# Side-chain recognition between a minibinder and a DUF4440 domain-containing protein

A surface that mixes hydrocarbon with charge poses a problem for any partner: covering nonpolar groups releases water favorably, while burying their charged neighbors has a cost. The target here, a DUF4440 domain-containing protein, presents such a site along a helix and a nearby strand.

Target sequence: MTSKNTFKCLILFSFYFVAPFALSAQNANETPEKVSLATDFADRKAILKTIENFYIGDHTGSIKHKKLSMHEKGAYRYVNKDGEYRESTFQLDSDNADPNYKEELLSIEIYEKVALARLRLHQFRMEKPEYKLMILHKAGDAWKITSISWGFGITY

Starting binder, 66 residues: MSLLSTFLLMIPPDFEMDPSNEEFREIVKKYLEYFENSEEILKEAGTPEERKAARAIYEALYGKKR

A model of the two together, with the target as the first chain:
Amino acid sequence: MTSKNTFKCLILFSFYFVAPFALSAQNANETPEKVSLATDFADRKAILKTIENFYIGDHTGSIKHKKLSMHEKGAYRYVNKDGEYRESTFQLDSDNADPNYKEELLSIEIYEKVALARLRLHQFRMEKPEYKLMILHKAGDAWKITSISWGFGITY
Amino acid sequence: MSLLSTFLLMIPPDFEMDPSNEEFREIVKKYLEYFENSEEILKEAGTPEERKAARAIYEALYGKKR
């Protein structure tokens, strides 16, 4: 509780404690109640498998792989070129395929039973990459994708 | 995606890759067992972070056990 109240003065503490020495003490500052490396590894392995299953389903039209990776209540969410928010519920019984891209997983951040994955996509006919964010939830023993969000116009 | 880039996704983002740490050594073994390829992960790494990981993995595999 006390450390969160000090973040209201964020400019002073952010610059003062961002010094390189915070990384050198990182292992000492990790709490003893943090998730074990074995548990974290198992979660990351399951999330990687779920994302791979999504790619197979989306790329080939495999309904089996779509159901293994995507939650039935999930949706694509994006802002179109006119600035309008759009949402399209996942269609897990569709055999539609989109084989003309490659994707690269950039990072996975896990917060107990929710995770954020960042991906870069290369459409075969496009010059610049696209980026998307996946939100996954762990329900029971399975990680499922509940949101795939992207926007247009991000250039690196 | 390379085996080394995949390995970097299998550990927490701020985890220190300490080859003397028993938990890190176990993660390395589990990862290599999962991919059935212990020697390929040590091939050329592209990024500085990948090179650091490759060195830590090498030391975890061949360094002194504690």

All structures and outcomes described here are computed predictions, not experimental measurements. Each mutant is made from the parent, the best binder so far, and is compared with it.

## Met10His, Lys30Val and Tyr31Ile

Met10, on the binder's first helix, lies against target Phe41, Arg44, Lys45 and Leu48. Lys30 and Tyr31, on its second helix, meet the same Phe41. Predicted affinity after the three mutations is reduced. The mutant cannot be placed reliably on the target. Poorer coverage of Phe41 is plausible, but no single mutation can be blamed.

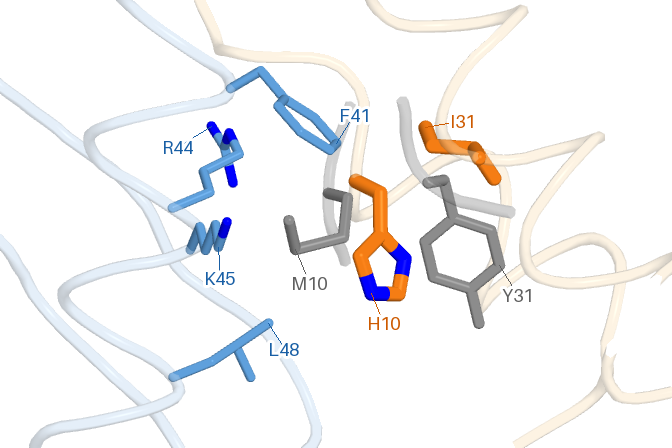
Met10His and Tyr31Ile laid onto the parent's pose, with old side chains gray, new ones orange, and target Phe41, Arg44, Lys45 and Leu48 blue. The close-ups each come from a single predicted structure, whose polar contacts are dashed; the text counts only contacts that most of the models share.

## Leu9Ala and Met10Leu

Binder Leu9 rests on target Leu105 and Ser107, and its backbone hydrogen-bonds to target Arg44, which Met10 also touches. With these mutations, affinity is expected to decrease. No dependable pose emerges. Alanine may fall short of the target's strand, or branched leucine may fit less well than flexible methionine.

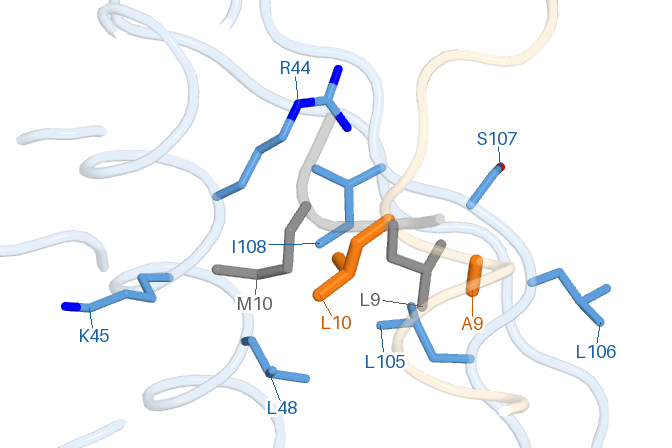
Leu9Ala and Met10Leu with target Arg44, Lys45, Leu48, Leu105 and Ser107.

## Phe15Tyr

Phe15 reaches target Leu37 from a binder loop. The Phe15Tyr mutant is predicted to engage the target more strongly than the parent, and replaces it. Tyrosine keeps the Leu37 contact while the pose shifts: binder Glu23 gains a hydrogen bond to the Leu37 backbone, and binder Met10 leaves target Leu48. The added hydroxyl has no evident target partner, so its benefit may be indirect.

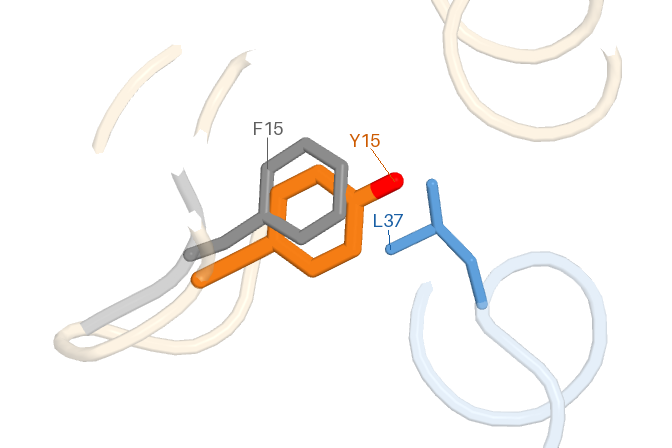
Phe15Tyr beside target Leu37.

## Leu9Phe, Phe24Tyr and Tyr31Gln

In the parent, Leu9 lies on the target's strand, Phe24 grazes target Leu37, and Tyr31 meets target Phe41. Computed affinity after these mutations is greatly reduced. The new contacts are uncertain. Crowding at position 9 and loss of the ring at 31 are possible causes, inseparable here from the change at 24.

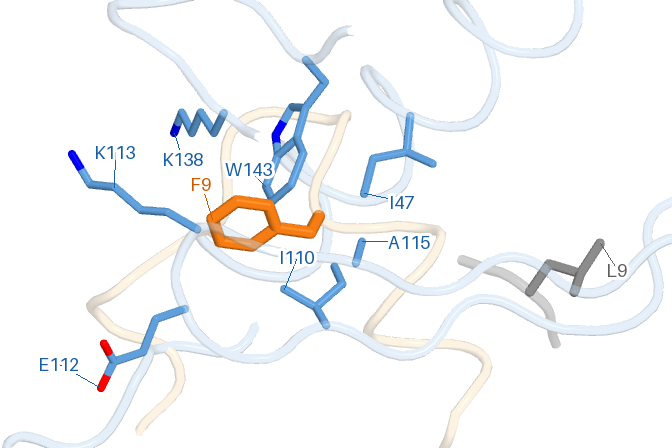
Leu9Phe laid onto the parent's pose, with target residues including Ile47, Ile110, Glu112 and Trp143.

## Ile27Asn

Binder Ile27 spans target Leu37 and Phe41. With asparagine in its place, affinity is expected to fall sharply. The mutant finds no convincing pose, probably because an amide gives up water between these hydrophobic side chains without gaining hydrogen bonds in return.

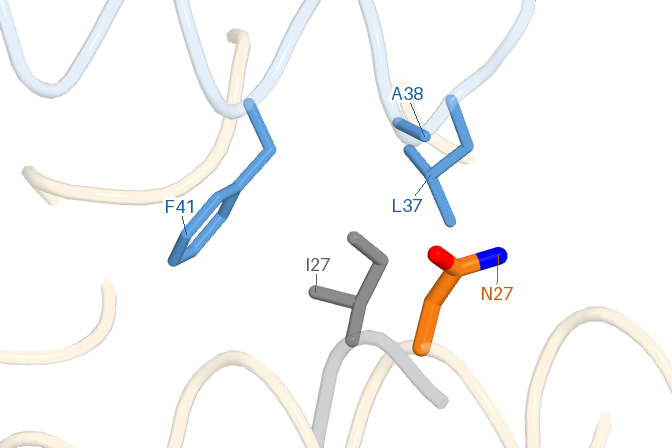
Ile27Asn laid onto the parent's pose, with target Leu37, Ala38 and Phe41.

## Ile11Lys, Tyr31Ile and Tyr34Glu

Ile11, in the binder's loop, brushes target Asp40 and Arg44, while binder Tyr31 and Tyr34 lean on target Phe41 and Lys45, respectively. This mutant is predicted to engage the target far less strongly than the parent. Its placement is unresolved. Losing two aromatic rings may outweigh any attraction from the new charges, though the individual effects are unknown.

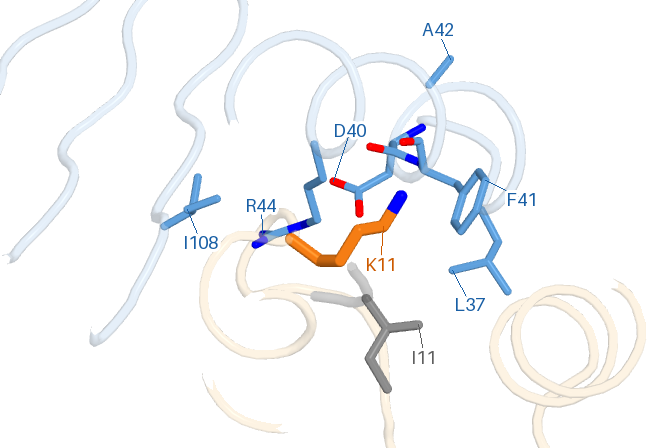
Ile11Lys laid onto the parent's pose, with target Leu37, Asp40, Phe41 and Arg44.

## Met10Phe

Binder Met10 now contacts target Phe41, Arg44 and Lys45. Modelled affinity after Met10Phe is reduced. No trustworthy arrangement results. Hydrophobicity alone seems insufficient here, and a rigid ring may be unable to follow the surface as methionine does.

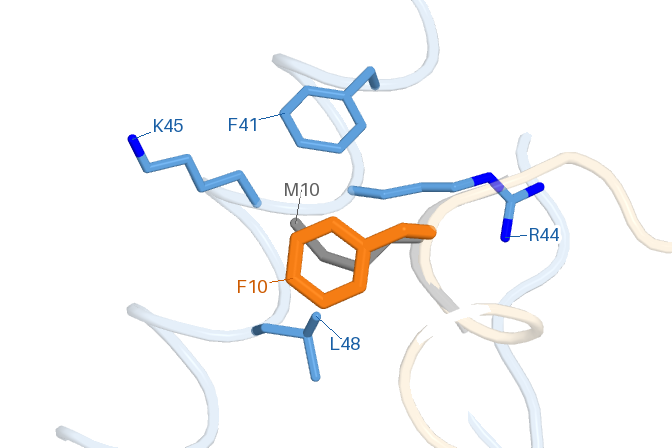
Met10Phe among target Phe41, Arg44, Lys45 and Leu48.

## Ile11Thr

Binder Ile11 makes only glancing contact with target Asp40 and Arg44. On mutation to threonine, affinity is expected to decrease. Threonine touches the same pair just as lightly, so the contacts do not explain the loss.

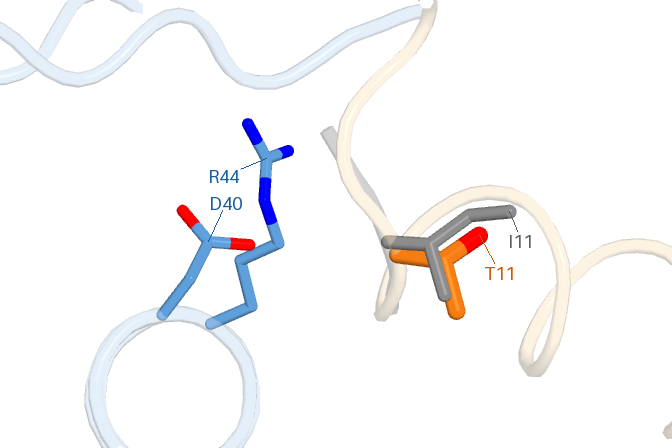
Ile11Thr near target Asp40 and Arg44.

## Tyr31Phe

Binder Tyr31 sits against target Phe41, and this mutation removes only its hydroxyl. The mutant is predicted to engage the target more strongly, and becomes the parent. Phe31 retains the contact, while binder Met10 regains target Leu48 and loses target Arg44. A wholly nonpolar ring may be cheaper to bury beside Phe41.

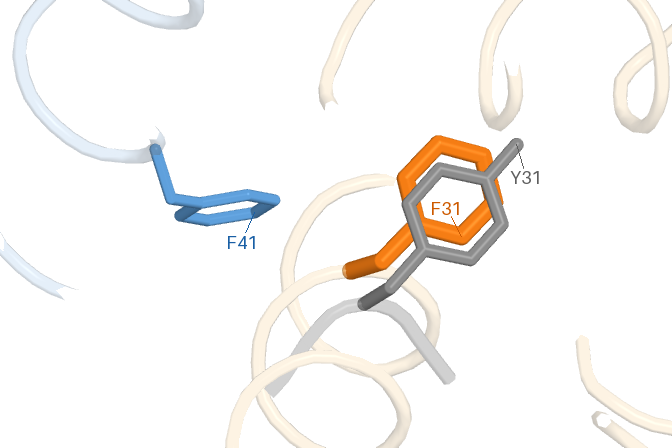
Tyr31Phe beside target Phe41.

## Ile27Phe

The parent's Ile27 contacts both Leu37 and Phe41 of the target. Predicted affinity after Ile27Phe is greatly reduced. The complex has no well-defined geometry. The larger ring may be hard to accommodate among the binder residues that surround it in this parent.

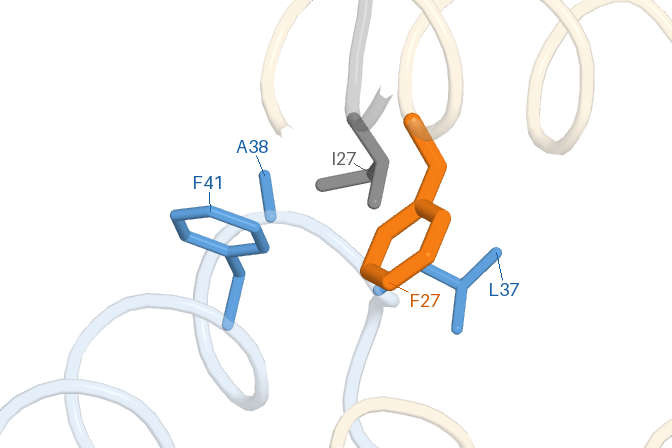
Ile27Phe with target Leu37, Ala38 and Phe41.

## Leu9Lys, Met10Lys and Ile27Leu

Binder Leu9 covers the target's strand, Met10 meets target Phe41, Lys45 and Leu48, and Ile27 bridges target Leu37 and Phe41. With all three mutated, affinity is expected to drop steeply. No reliable contacts can be assigned. Two new positive charges near target Arg44 and Lys45 probably cause repulsion, although the reshaping at 27 may contribute.

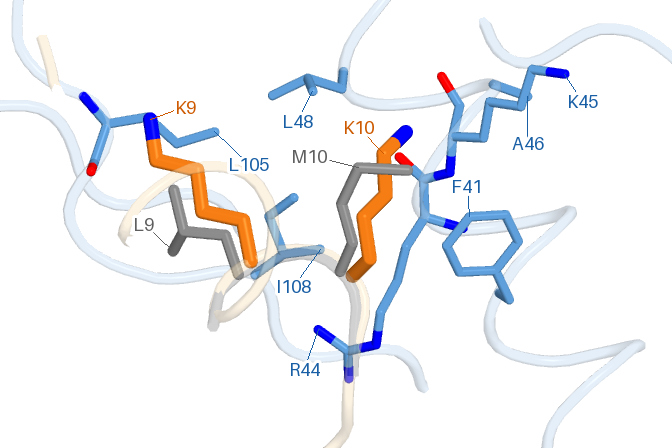
Leu9Lys and Met10Lys laid onto the parent's pose, with target Phe41, Arg44, Lys45, Leu48 and Leu105.

## Asp14Gly

Asp14, in the binder's loop, has no persistent contact with the target. The Asp14Gly mutant is modelled as engaging less strongly than the parent. Glycine has no such contact either, so the interface offers no explanation. It may loosen the loop that presents binder Pro12 and Tyr15 to target Leu37.

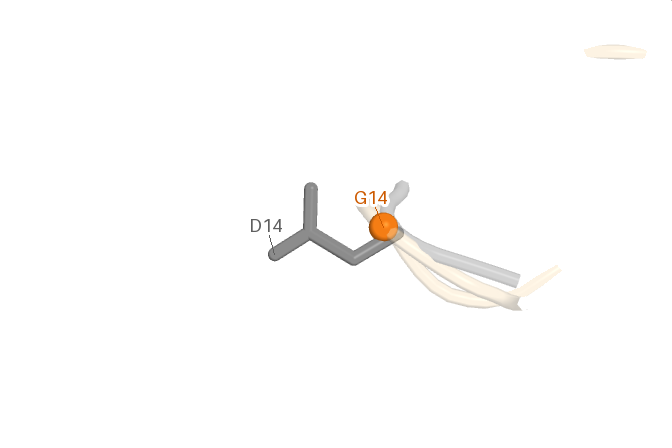
Asp14Gly, with no target residue close enough to be drawn.

## Met10Glu

Binder Met10 lies against target Phe41, Lys45 and Leu48. Computed affinity after Met10Glu is greatly reduced. The mutant has no credible pose. Despite the positive charges nearby, a carboxylate is probably too costly to bury against Phe41 and Leu48.

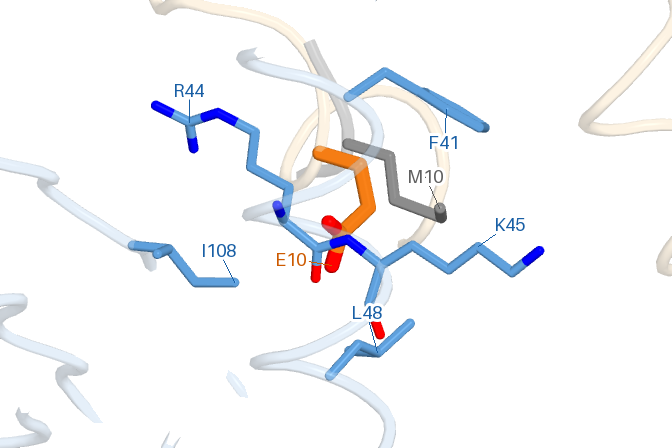
Met10Glu laid onto the parent's pose, with target Phe41, Arg44, Lys45 and Leu48.

## Ile27Asn in the Phe31 parent

Binder Ile27 still spans target Leu37 and Phe41, now with Phe31 one helical turn away. With asparagine at 27, affinity is again expected to fall sharply. The pose is once more undetermined, consistent with an amide being unsuitable whichever ring occupies binder position 31.

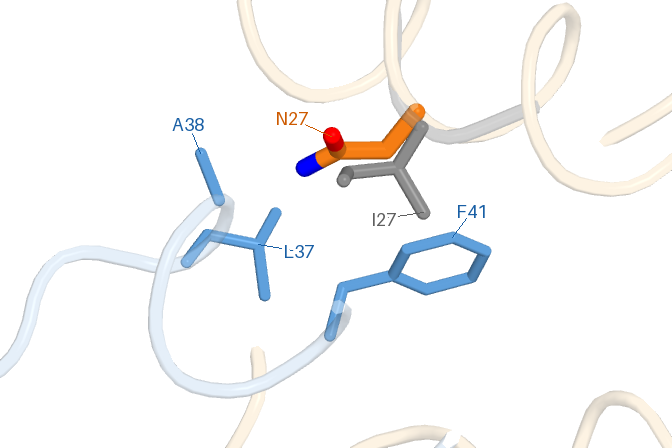
Ile27Asn laid onto the parent's pose, near target Leu37, Ala38 and Phe41.

## Ile27Val and Asn37Gly

Valine trims one carbon from the side chain bridging target Leu37 and Phe41. The binder's own Asn37 lies in a loop without steady target contact. This mutant is predicted to engage the target more strongly than the parent, and both mutations are carried forward.

Val27 keeps both partners, and Gly37 acquires none. Binder Met10, Glu23 and Phe24 gain contacts with target Arg44, Ser36 and Leu37, respectively. The smaller side chain may let the helix settle closer, or glycine may relax the loop.

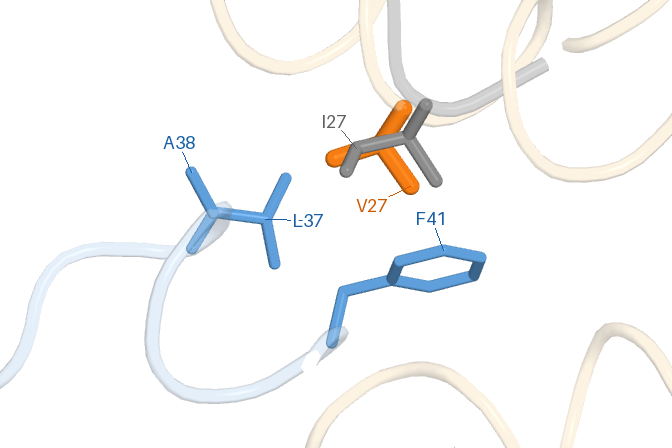
Ile27Val with target Leu37, Ala38 and Phe41.

## Glu22Pro, Val27Phe and Lys30Glu

On the binder's second helix, Glu22 has no lasting target contact, Val27 touches target Leu37 and Phe41, and Lys30 lies on that same Phe41. Predicted affinity after these mutations is improved, and the mutant becomes the parent.

Phe27 contacts both target residues, Glu30 only skims Phe41, and binder Phe35 now reaches it. Binder Glu23 loses its contact with target Ser36 and a hydrogen bond to the backbone of target Ala38, while binder Phe24 eases away from Leu37.

Since phenylalanine at 27 fares badly in an earlier parent, its value appears to depend on context. Replacing Lys30 may free room for the ring, but Pro22 or the inherited Gly37 could also matter.

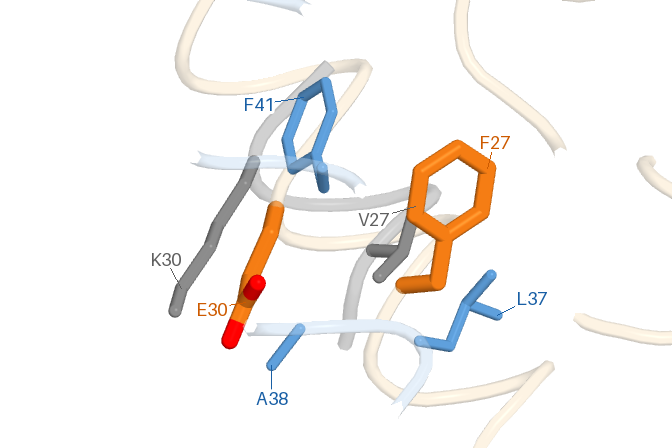
Val27Phe and Lys30Glu with target Leu37, Ala38 and Phe41.

## Ile11Leu

Binder Ile11 remains in light contact with target Asp40 and Arg44. With leucine there, affinity is expected to stay about the same, and the parent is retained. Leucine brushes that pair and target Leu37, suggesting that a hydrophobic residue of equal size serves about as well.

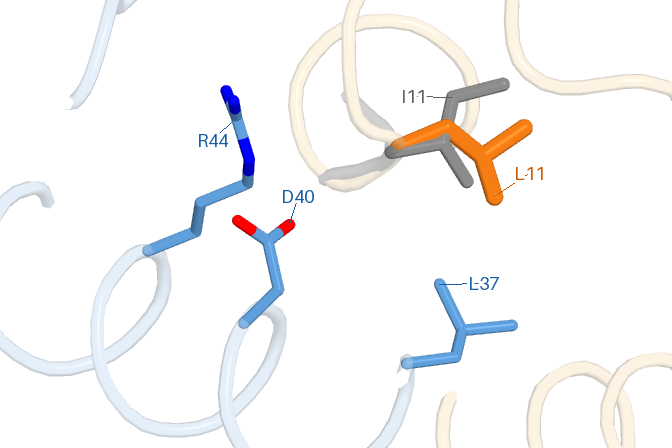
Ile11Leu near target Leu37, Asp40 and Arg44.

## Ile11Arg and Phe24Tyr

Both binder residues lie at the interface's edge, Ile11 grazing target Asp40 and Arg44, and Phe24 grazing target Leu37. The mutant is predicted to engage the target far less strongly than the parent. Arg11 lightly touches only Arg44, and Tyr24 still skims Leu37. These small changes hardly explain so large a loss. Repulsion between the arginines is possible, as is a cost from the new hydroxyl.

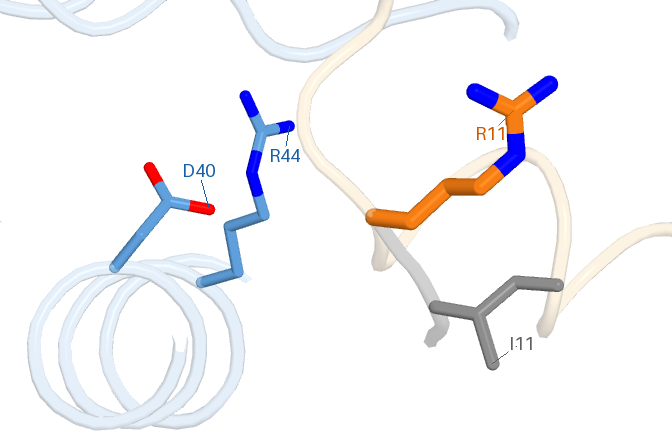
Ile11Arg near target Asp40 and Arg44.

## The resulting binder

The best design carries Phe15Tyr, Glu22Pro, Ile27Phe, Lys30Glu, Tyr31Phe and Asn37Gly relative to the start. Its predicted binding is far better, and its interface is modelled with confidence.

Final sequence: MSLLSTFLLMIPPDYEMDPSNPEFREFVKEFLEYFEGSEEILKEAGTPEERKAARAIYEALYGKKR

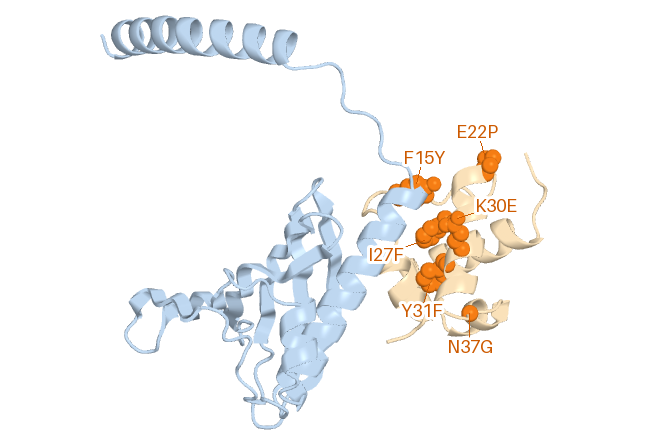
The whole final complex, with the target pale blue, the binder pale orange, and side chains that differ from the start as orange spheres.

## What this target asks of a binder

The predictions favor nonpolar cover for target Leu37 and Phe41. Binder Met10, Phe27, Phe31 and Phe35 gather around Phe41, with Met10 and Phe35 also reaching target Leu48. Binder Pro12, Tyr15, Glu23 and Phe27 surround Leu37, whose backbone hydrogen-bonds to Glu23. At the flanks, binder Leu9 holds the target's strand and Tyr34 rests on target Lys45, though neither is mutated alone.

Within the binder, the predictions favor flexible methionine at 10, isoleucine or leucine at 11, tyrosine at 15 and phenylalanine at 31. Position 27 suits a hydrophobic side chain matched to its neighbors, with phenylalanine favored only in the company of Pro22, Glu30 and Gly37. The predictions disfavor glutamate or phenylalanine at 10, threonine at 11, glycine at 14 and asparagine at 27. Positive charges at 9 through 11, near target Arg44, also look unfavorable, although that evidence comes entirely from combined mutations.